The target was an ABM domain-containing protein from Bacillales: MMKLQVALFNWLQIHIVSEQRPDDGAAKETVQFFETILKEDHQLTSFEACLDGSDERYVITYWRDEEMSTEVFDREDAERLWQDIEANPKYNE

The starting binder was a nanobody, numbered here sequentially along its chain: QVQLQESGGGLVQPGGSLRLSCAASGSISIFILMGWYRQDPGKGRELVALIVLRDSTYYAGSVKGRFTISRDNAKNTVYLEMSSLKPEDTAVYYCNAKSFRRKPGDNNFWGQGTQVTVSS

Here is the predicted structure of the unmutated complex.
């Protein structure tokens, strides 16, 4: 079973890609894959991500039933996957 | 096109080790997921191990601590190091990979399978 922090980071990375590439069906399917892991393996009921006030970190707010928690990831780390895809034009063909 | 080619299967005694390899050919160098599934005759494929995005790993409970997945991004190859093998690990092992694509089409690739047999 994937640890929660790892699942959240993977979800965040692909969520960013899917937001930047709304027509990429594979990215969308992969977001759904990680969302299933978060919901079924970790019993999360909802979760969302936003940049913090410095625009240098992503904050994920998530709920397990009534309990709210947060997890924080460096923006540069979270966006690196998208930047790698953007730099390689064959993924736009 | 993407093609996955598996190798490294074979016959091994209980307690033995094997290393499976899956080389991805084609122009795609970034995969969302790469991993290994296994299948007994007449059953569905069971997830064994994944390497997610760059280096995050996941293992089925039955193999955790005994199997290690890794990848070599320069060779576009994923490996499964199997140790402490048991007869219940006997199966056909399949490599799987998913890629990014804007165009509609196949984004999910499977290898041909490689037989692993653990028997005395």
């Amino acid at each position: 079973m994937m640890k929660l922090q790892v699942a959240l980071f993977n979800w965040l990375q692909i969520h960013i890609v899917s937001e930047q590439r709304p027509d990429d069906g594979a990215a969308k399917e992969t977001v759904q894959f990680f969302e299933t892991i978060l919901k079924e393996d970790h019993q999360l009921t909802s979760f969302e991500a936003c940049l913090d006030g410095s625009d240098e970190r992503y904050v994920i707010t998530y709920w397990r039933d009534e309990e709210m928690s947060t997890e924080v990831f460096d923006r540069e780390d979270a966006e690196r996957l998208w930047q790698d895809i953007e730099a390689n034009p064959k993924y736009n063909e | 096109q993407v093609q996955l080619q598996e190798s490294g299967g074979g016959l091994v005694q209980p307690g033995g080790s094997l290393r499976l390899s899956c080389a991805a050919s084609g122009s795609i160098s970034i995969f969302i997921l790469m991993g290994w599934y296994r299948q007994d005759p007449g059953k569905g494929r069971e997830l064994v191990a994944l390497i997610v995005l760059r280096d995050s790993t996941y293992y089925a409970g039955s193999v955790k601590g005994r199997f290690t997945i890794s990848r070599d991004n320069a060779k576009n190859t994923v490996y499964l190091e199997m140790s402490s093998l048991k007869p219940e690990d006997t199966a056909v092992y399949y490599c799987n990979a998913k890629s990014f694509r804007r165009k509609p089409g196949d984004n999910n690739f499977w290898g041909q399978g490689t037989q692993v047999t653990v028997s005395s």

The site was largely helical, with hydrophobic target residues such as Ile14, Phe33, Phe34 and Ile85, and loops carrying Asp23 and Glu93. All three of the binder's CDR loops reached it. The structures and binding effects that follow, however plausible, were computed and never measured.

The first variant, with L53S, Y58S and F100R, was predicted to be a worse binder than the starting design. It could not be placed reliably on the target. Binder Leu53 and Phe100 had both rested against target Leu81, among other residues, so replacing them with polar side chains may have removed hydrophobic support.

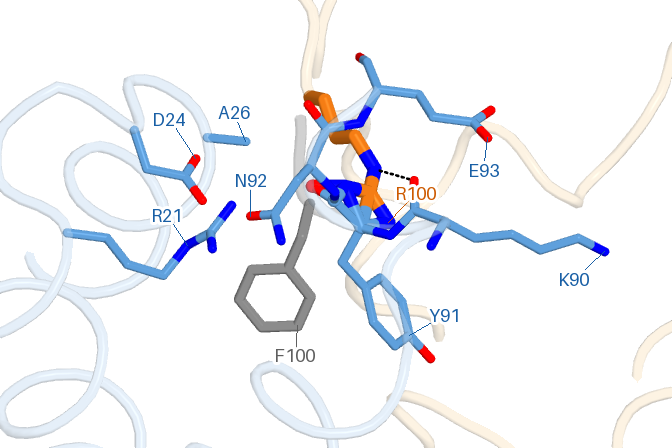
F100R near target Arg21, Asp24 and Tyr91, with the old side chain gray, the new one orange and target residues blue. Only one of the repeated predictions is pictured each time, with dashes for its possible hydrogen bonds; the text goes by what most predictions agree on, which may be fewer bonds.

I30W, I32Y, R101A and R102T were evaluated together on the starting design, and the computed call was unfavorable. Again the pose was uncertain. Larger rings in CDR1 may have crowded the interface, or the loss of binder Arg102's salt bridge to target Asp23 may have mattered.

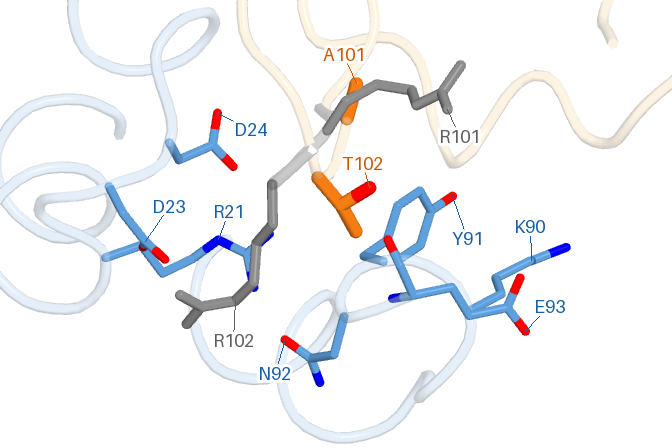
R102T and R101A near target Arg21, Asp23 and Asp24, with the variant laid onto the earlier design's pose.

The binder with N107Y was predicted to outbind the starting design by a wide margin. In CDR3, Asn107 had only grazed target Ala26, whereas tyrosine lay against Gly25, Ala26 and Glu29 and hydrogen-bonded to Glu29. Small helix residues leave a shallow surface that a flat ring can cover, which probably explained the gain. This became the best design so far.

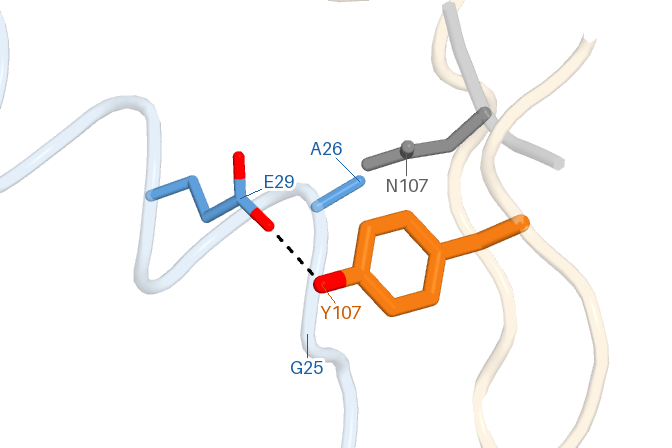
N107Y beside target Gly25, Ala26 and Glu29.

Introduced into that design, I30E, L33M and Y107E produced a large predicted loss in binding. Binder Glu30 gained a salt bridge to target Lys90, and Met33 reached target Thr30 and Phe33. But Glu107 gave up most of the ring's packing and put a negative charge near target Glu29, plausibly outweighing those additions.

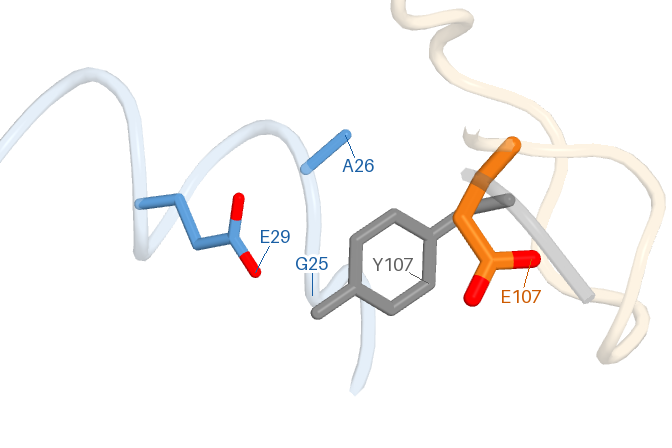
Y107E with target Gly25, Ala26 and Glu29.

So, S56T, S99R and K103G against the best design so far: the variant was expected to bind tighter. In CDR2, Thr56 kept serine's hydrogen bond to target Asn10 and added packing on Met2. In CDR3, Arg99 bonded to the backbone of target Lys90, while Gly103 traded contact with Glu93 for backbone hydrogen bonding to Asp23. Any of these might have helped, and all were carried forward.

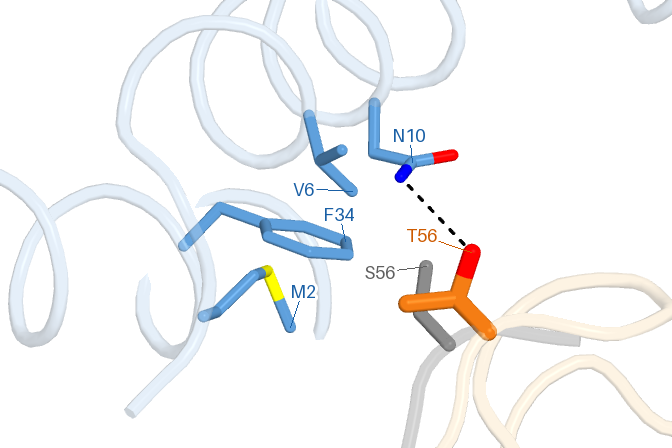
S56T among target Met2, Val6, Asn10 and Phe34.

The S27N, L50Y and G103P variant was modelled as about as good a binder as the best design so far, and was not kept. Binder Tyr50 touched target Phe33 as leucine had, and Asn27 made no lasting contact. Pro103, lacking a backbone NH, packed against target Asp23 instead of hydrogen-bonding to it.

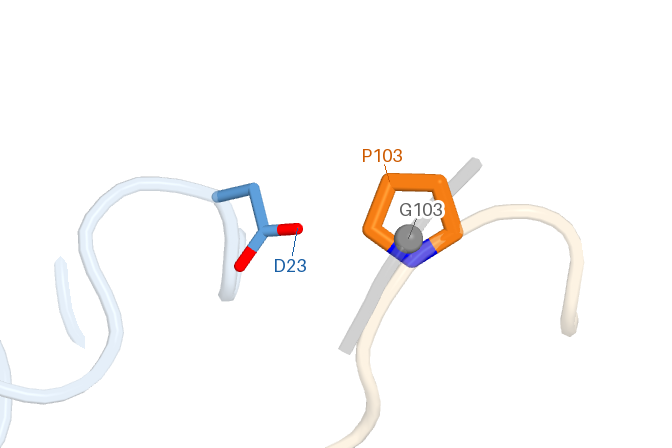
G103P next to target Asp23.

I32L, V52I and P104S were evaluated next, and the predicted effect was favorable, so all were kept. Binder residue 32 shifted from target Ala26 to Tyr91, and Ser104, like proline, stayed off the target. Ile52 met the same target rings as valine, Phe33 and Phe34, perhaps filling the space beside them more snugly.

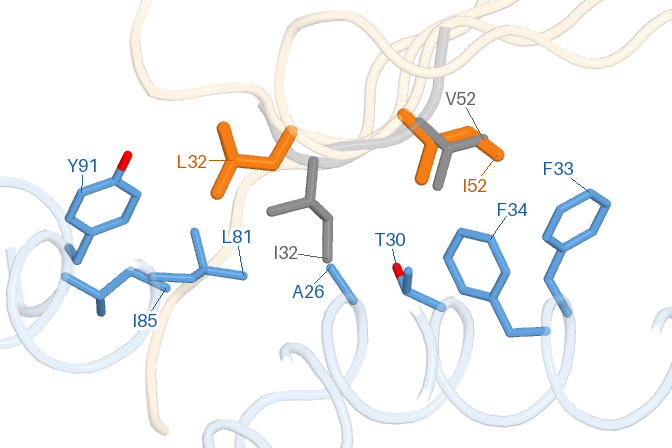
V52I and I32L with target Ala26, Phe33, Phe34 and Tyr91.

The binder with F31M, L33S, T57I and R101K was predicted to outbind that design and took its place. The new side chains offered little explanation: Met31 and Ser33 made no stable contact, Ile57 brushed target Met2, and Lys101 retained a backbone hydrogen bond to target Asp24. The benefit may have been indirect, since binder Leu32 settled onto target Ala26 and Thr30, and Ile30 gained a backbone bond with Lys90.

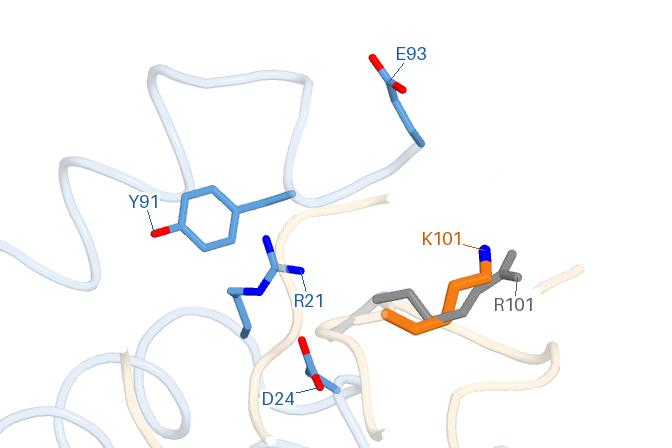
R101K near target Arg21, Asp24, Tyr91 and Glu93.

Introducing I28S, S29K, I52F and R102N caused a steep drop in predicted binding. Binder Ser28 and Lys29 hydrogen-bonded to target Glu93, but Asn102 lost the Asp23 salt bridge. Phe52 kept isoleucine's partners, while its neighbor Leu53 came away from target Asn10, Ile14 and Phe34, suggesting that the ring was too bulky.

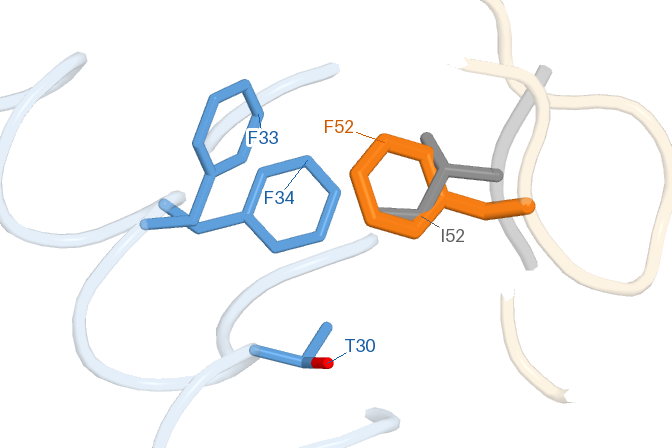
I52F against target Thr30, Phe33 and Phe34.

With I30L, T56D, I57T and F100Y, the variant and the best design so far were expected to bind about equally, so nothing changed. Binder Leu30 still packed on target Lys90 and Tyr91, Asp56 still bonded to Asn10, and Thr57 remained peripheral. Tyr100 held target Val17, Ile85 and Tyr91, though not Ile14 or Leu81, so another aromatic seemed tolerable there.

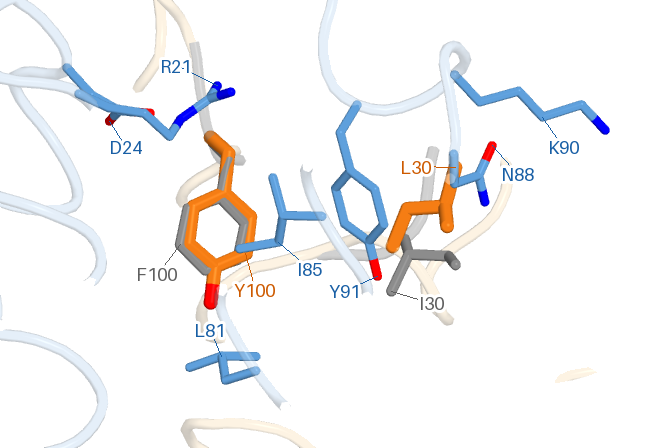
F100Y and I30L near target Leu81, Ile85, Lys90 and Tyr91.

The L53N, T56R and Y107F variant was predicted to be a far worse binder than the best design so far. Binder Asn53 kept only target Leu81, losing Asn10, Ile14 and Phe34, as might be expected of an amide in a mostly greasy pocket. Arg56 preserved the Asn10 hydrogen bond but left Met2, and Phe107 kept its packing without the bond to Glu29.

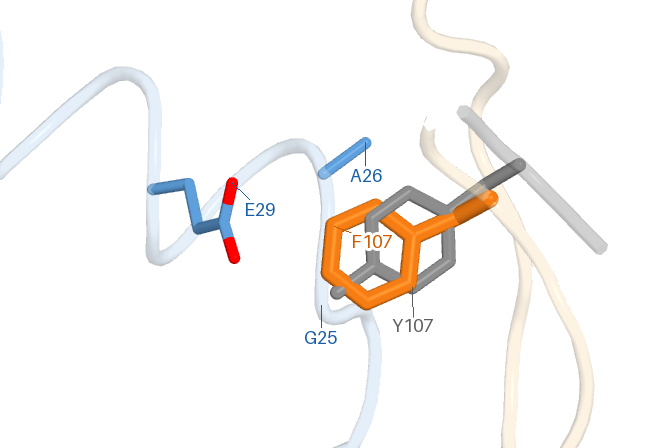
Y107F over target Gly25, Ala26 and Glu29.

Y107F was then evaluated alone, and the computed call was neutral, so tyrosine stayed. Phenylalanine covered the same target residues without hydrogen-bonding to Glu29. The ring therefore appeared to matter more than the hydroxyl, and the previous loss pointed to L53N, T56R or both.

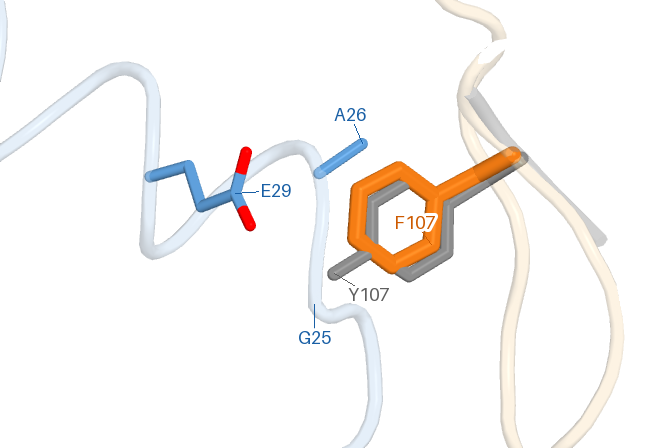
Y107F as a single mutation beside target Gly25, Ala26 and Glu29.

The binder with K98A was predicted to roughly match the best design so far, and was not adopted. Alanine removed this CDR3 residue's salt bridge to target Glu29. Such pairs often add little when exposed, because water solvates the separate charges well, and that may have applied here.

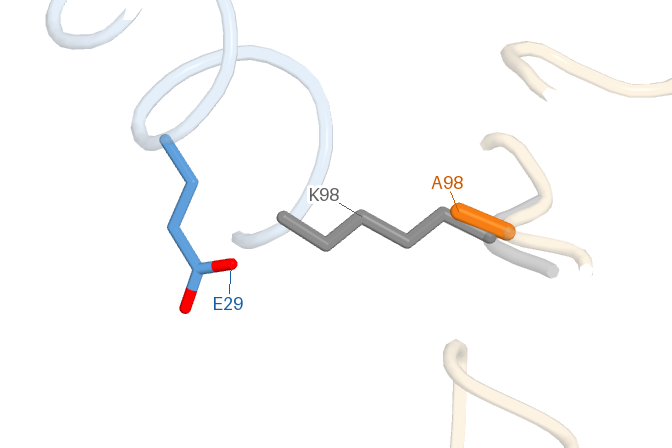
K98A near target Glu29.

Added to the best design so far, I28L, F100V, R102H and G103Y produced a predicted loss in binding. Binder Val100 no longer reached target Ile14, Val17 or Leu81, and Leu28 made no lasting contact. His102 and Tyr103 both left target Asp23 for the chain's C-terminal end. CDR3 thus gave up hydrophobic and polar contacts together, and either could have been costly.

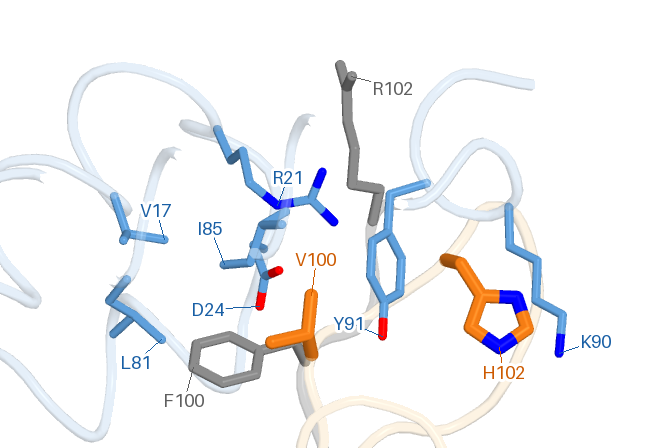
F100V and R102H with target Val17, Arg21, Leu81, Ile85 and Tyr91.

So, I30R, L32I, M34V and R99I against the best design so far: predicted binding was about the same, and the variant was set aside. Binder Arg30 packed on target Lys90 and Tyr91, presumably through its aliphatic stem, and Ile32 kept Ala26 and Thr30. Val34 stayed clear of the target, while Ile99 dropped a hydrogen bond to Glu93's backbone without evident net cost.

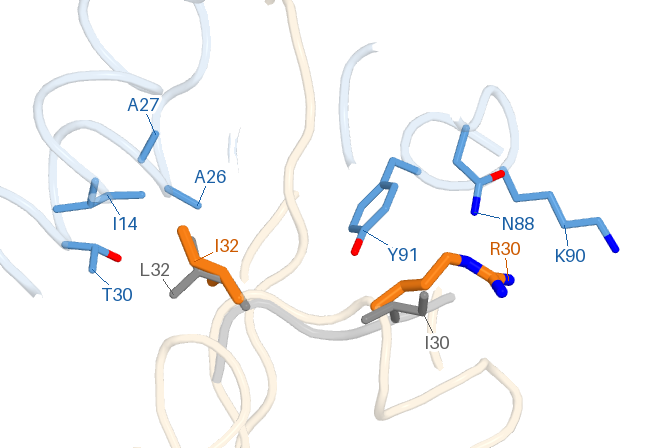
L32I and I30R near target Ala26, Thr30, Lys90 and Tyr91.

The Y58E, R102K and Y107T variant was modelled as a much worse binder than the best design so far. Binder Tyr58 had covered target Met2, Phe33 and Ile37, whereas glutamate merely skimmed Met2. Thr107 kept only Ala26, and Lys102 sat near the like-charged target Arg21 without a salt bridge to Asp23. All three changes plausibly contributed.

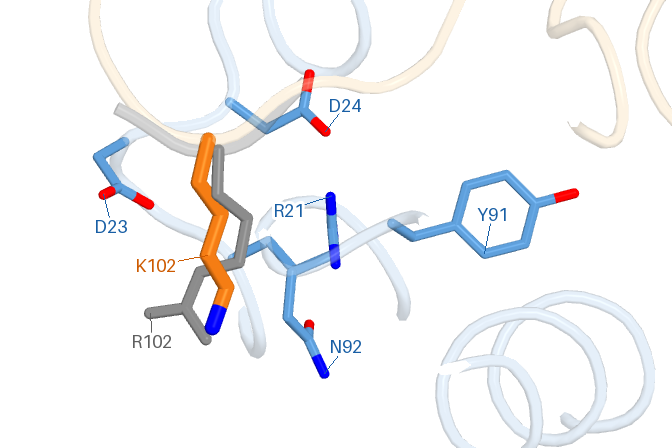
R102K among target Arg21, Asp23 and Asp24.

The best design overall carried I32L, V52I, P104S, F31M, L33S, T57I and R101K on top of N107Y, S56T, S99R and K103G. It had a confidently modelled interface and was predicted to bind far better than the start: QVQLQESGGGLVQPGGSLRLSCAASGSISIMLSMGWYRQDPGKGRELVALIILRDTIYYAGSVKGRFTISRDNAKNTVYLEMSSLKPEDTAVYYCNAKRFKRGSGDYNFWGQGTQVTVSS

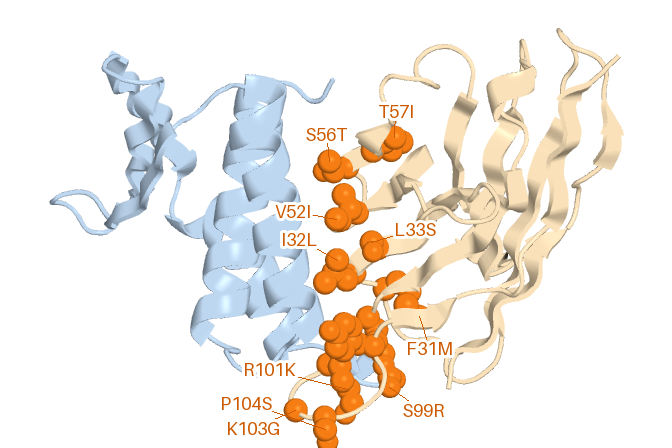
The final complex, with the target pale blue, the binder pale orange and side chains that differ from the start as orange spheres.

For this target, the predictions favored broad packing by well-fitted side chains. The clearest preference was an aromatic ring at binder position 107, either tyrosine or phenylalanine, over target Gly25, Ala26 and Glu29. Evidence from combined mutations also favored an aromatic at 100, facing target Val17 and Ile85, and in CDR2 an arrangement of Ile52, Leu53 and Tyr58 around target Phe33 and Phe34. Leucine or isoleucine suited 32, and a small hydrogen-bonding residue at 56 suited target Asn10. Arg102, facing target Asp23, seemed worth keeping, since every variant that replaced it fared worse, though none changed it alone.

The predictions argued against polar replacements at 53 and 58, losing the ring at 100 or 107, and possibly extra bulk at 52. They gave little reason to chase polar bonds to target Glu29, since neither binder Lys98's salt bridge nor Tyr107's hydroxyl appeared necessary when removed singly.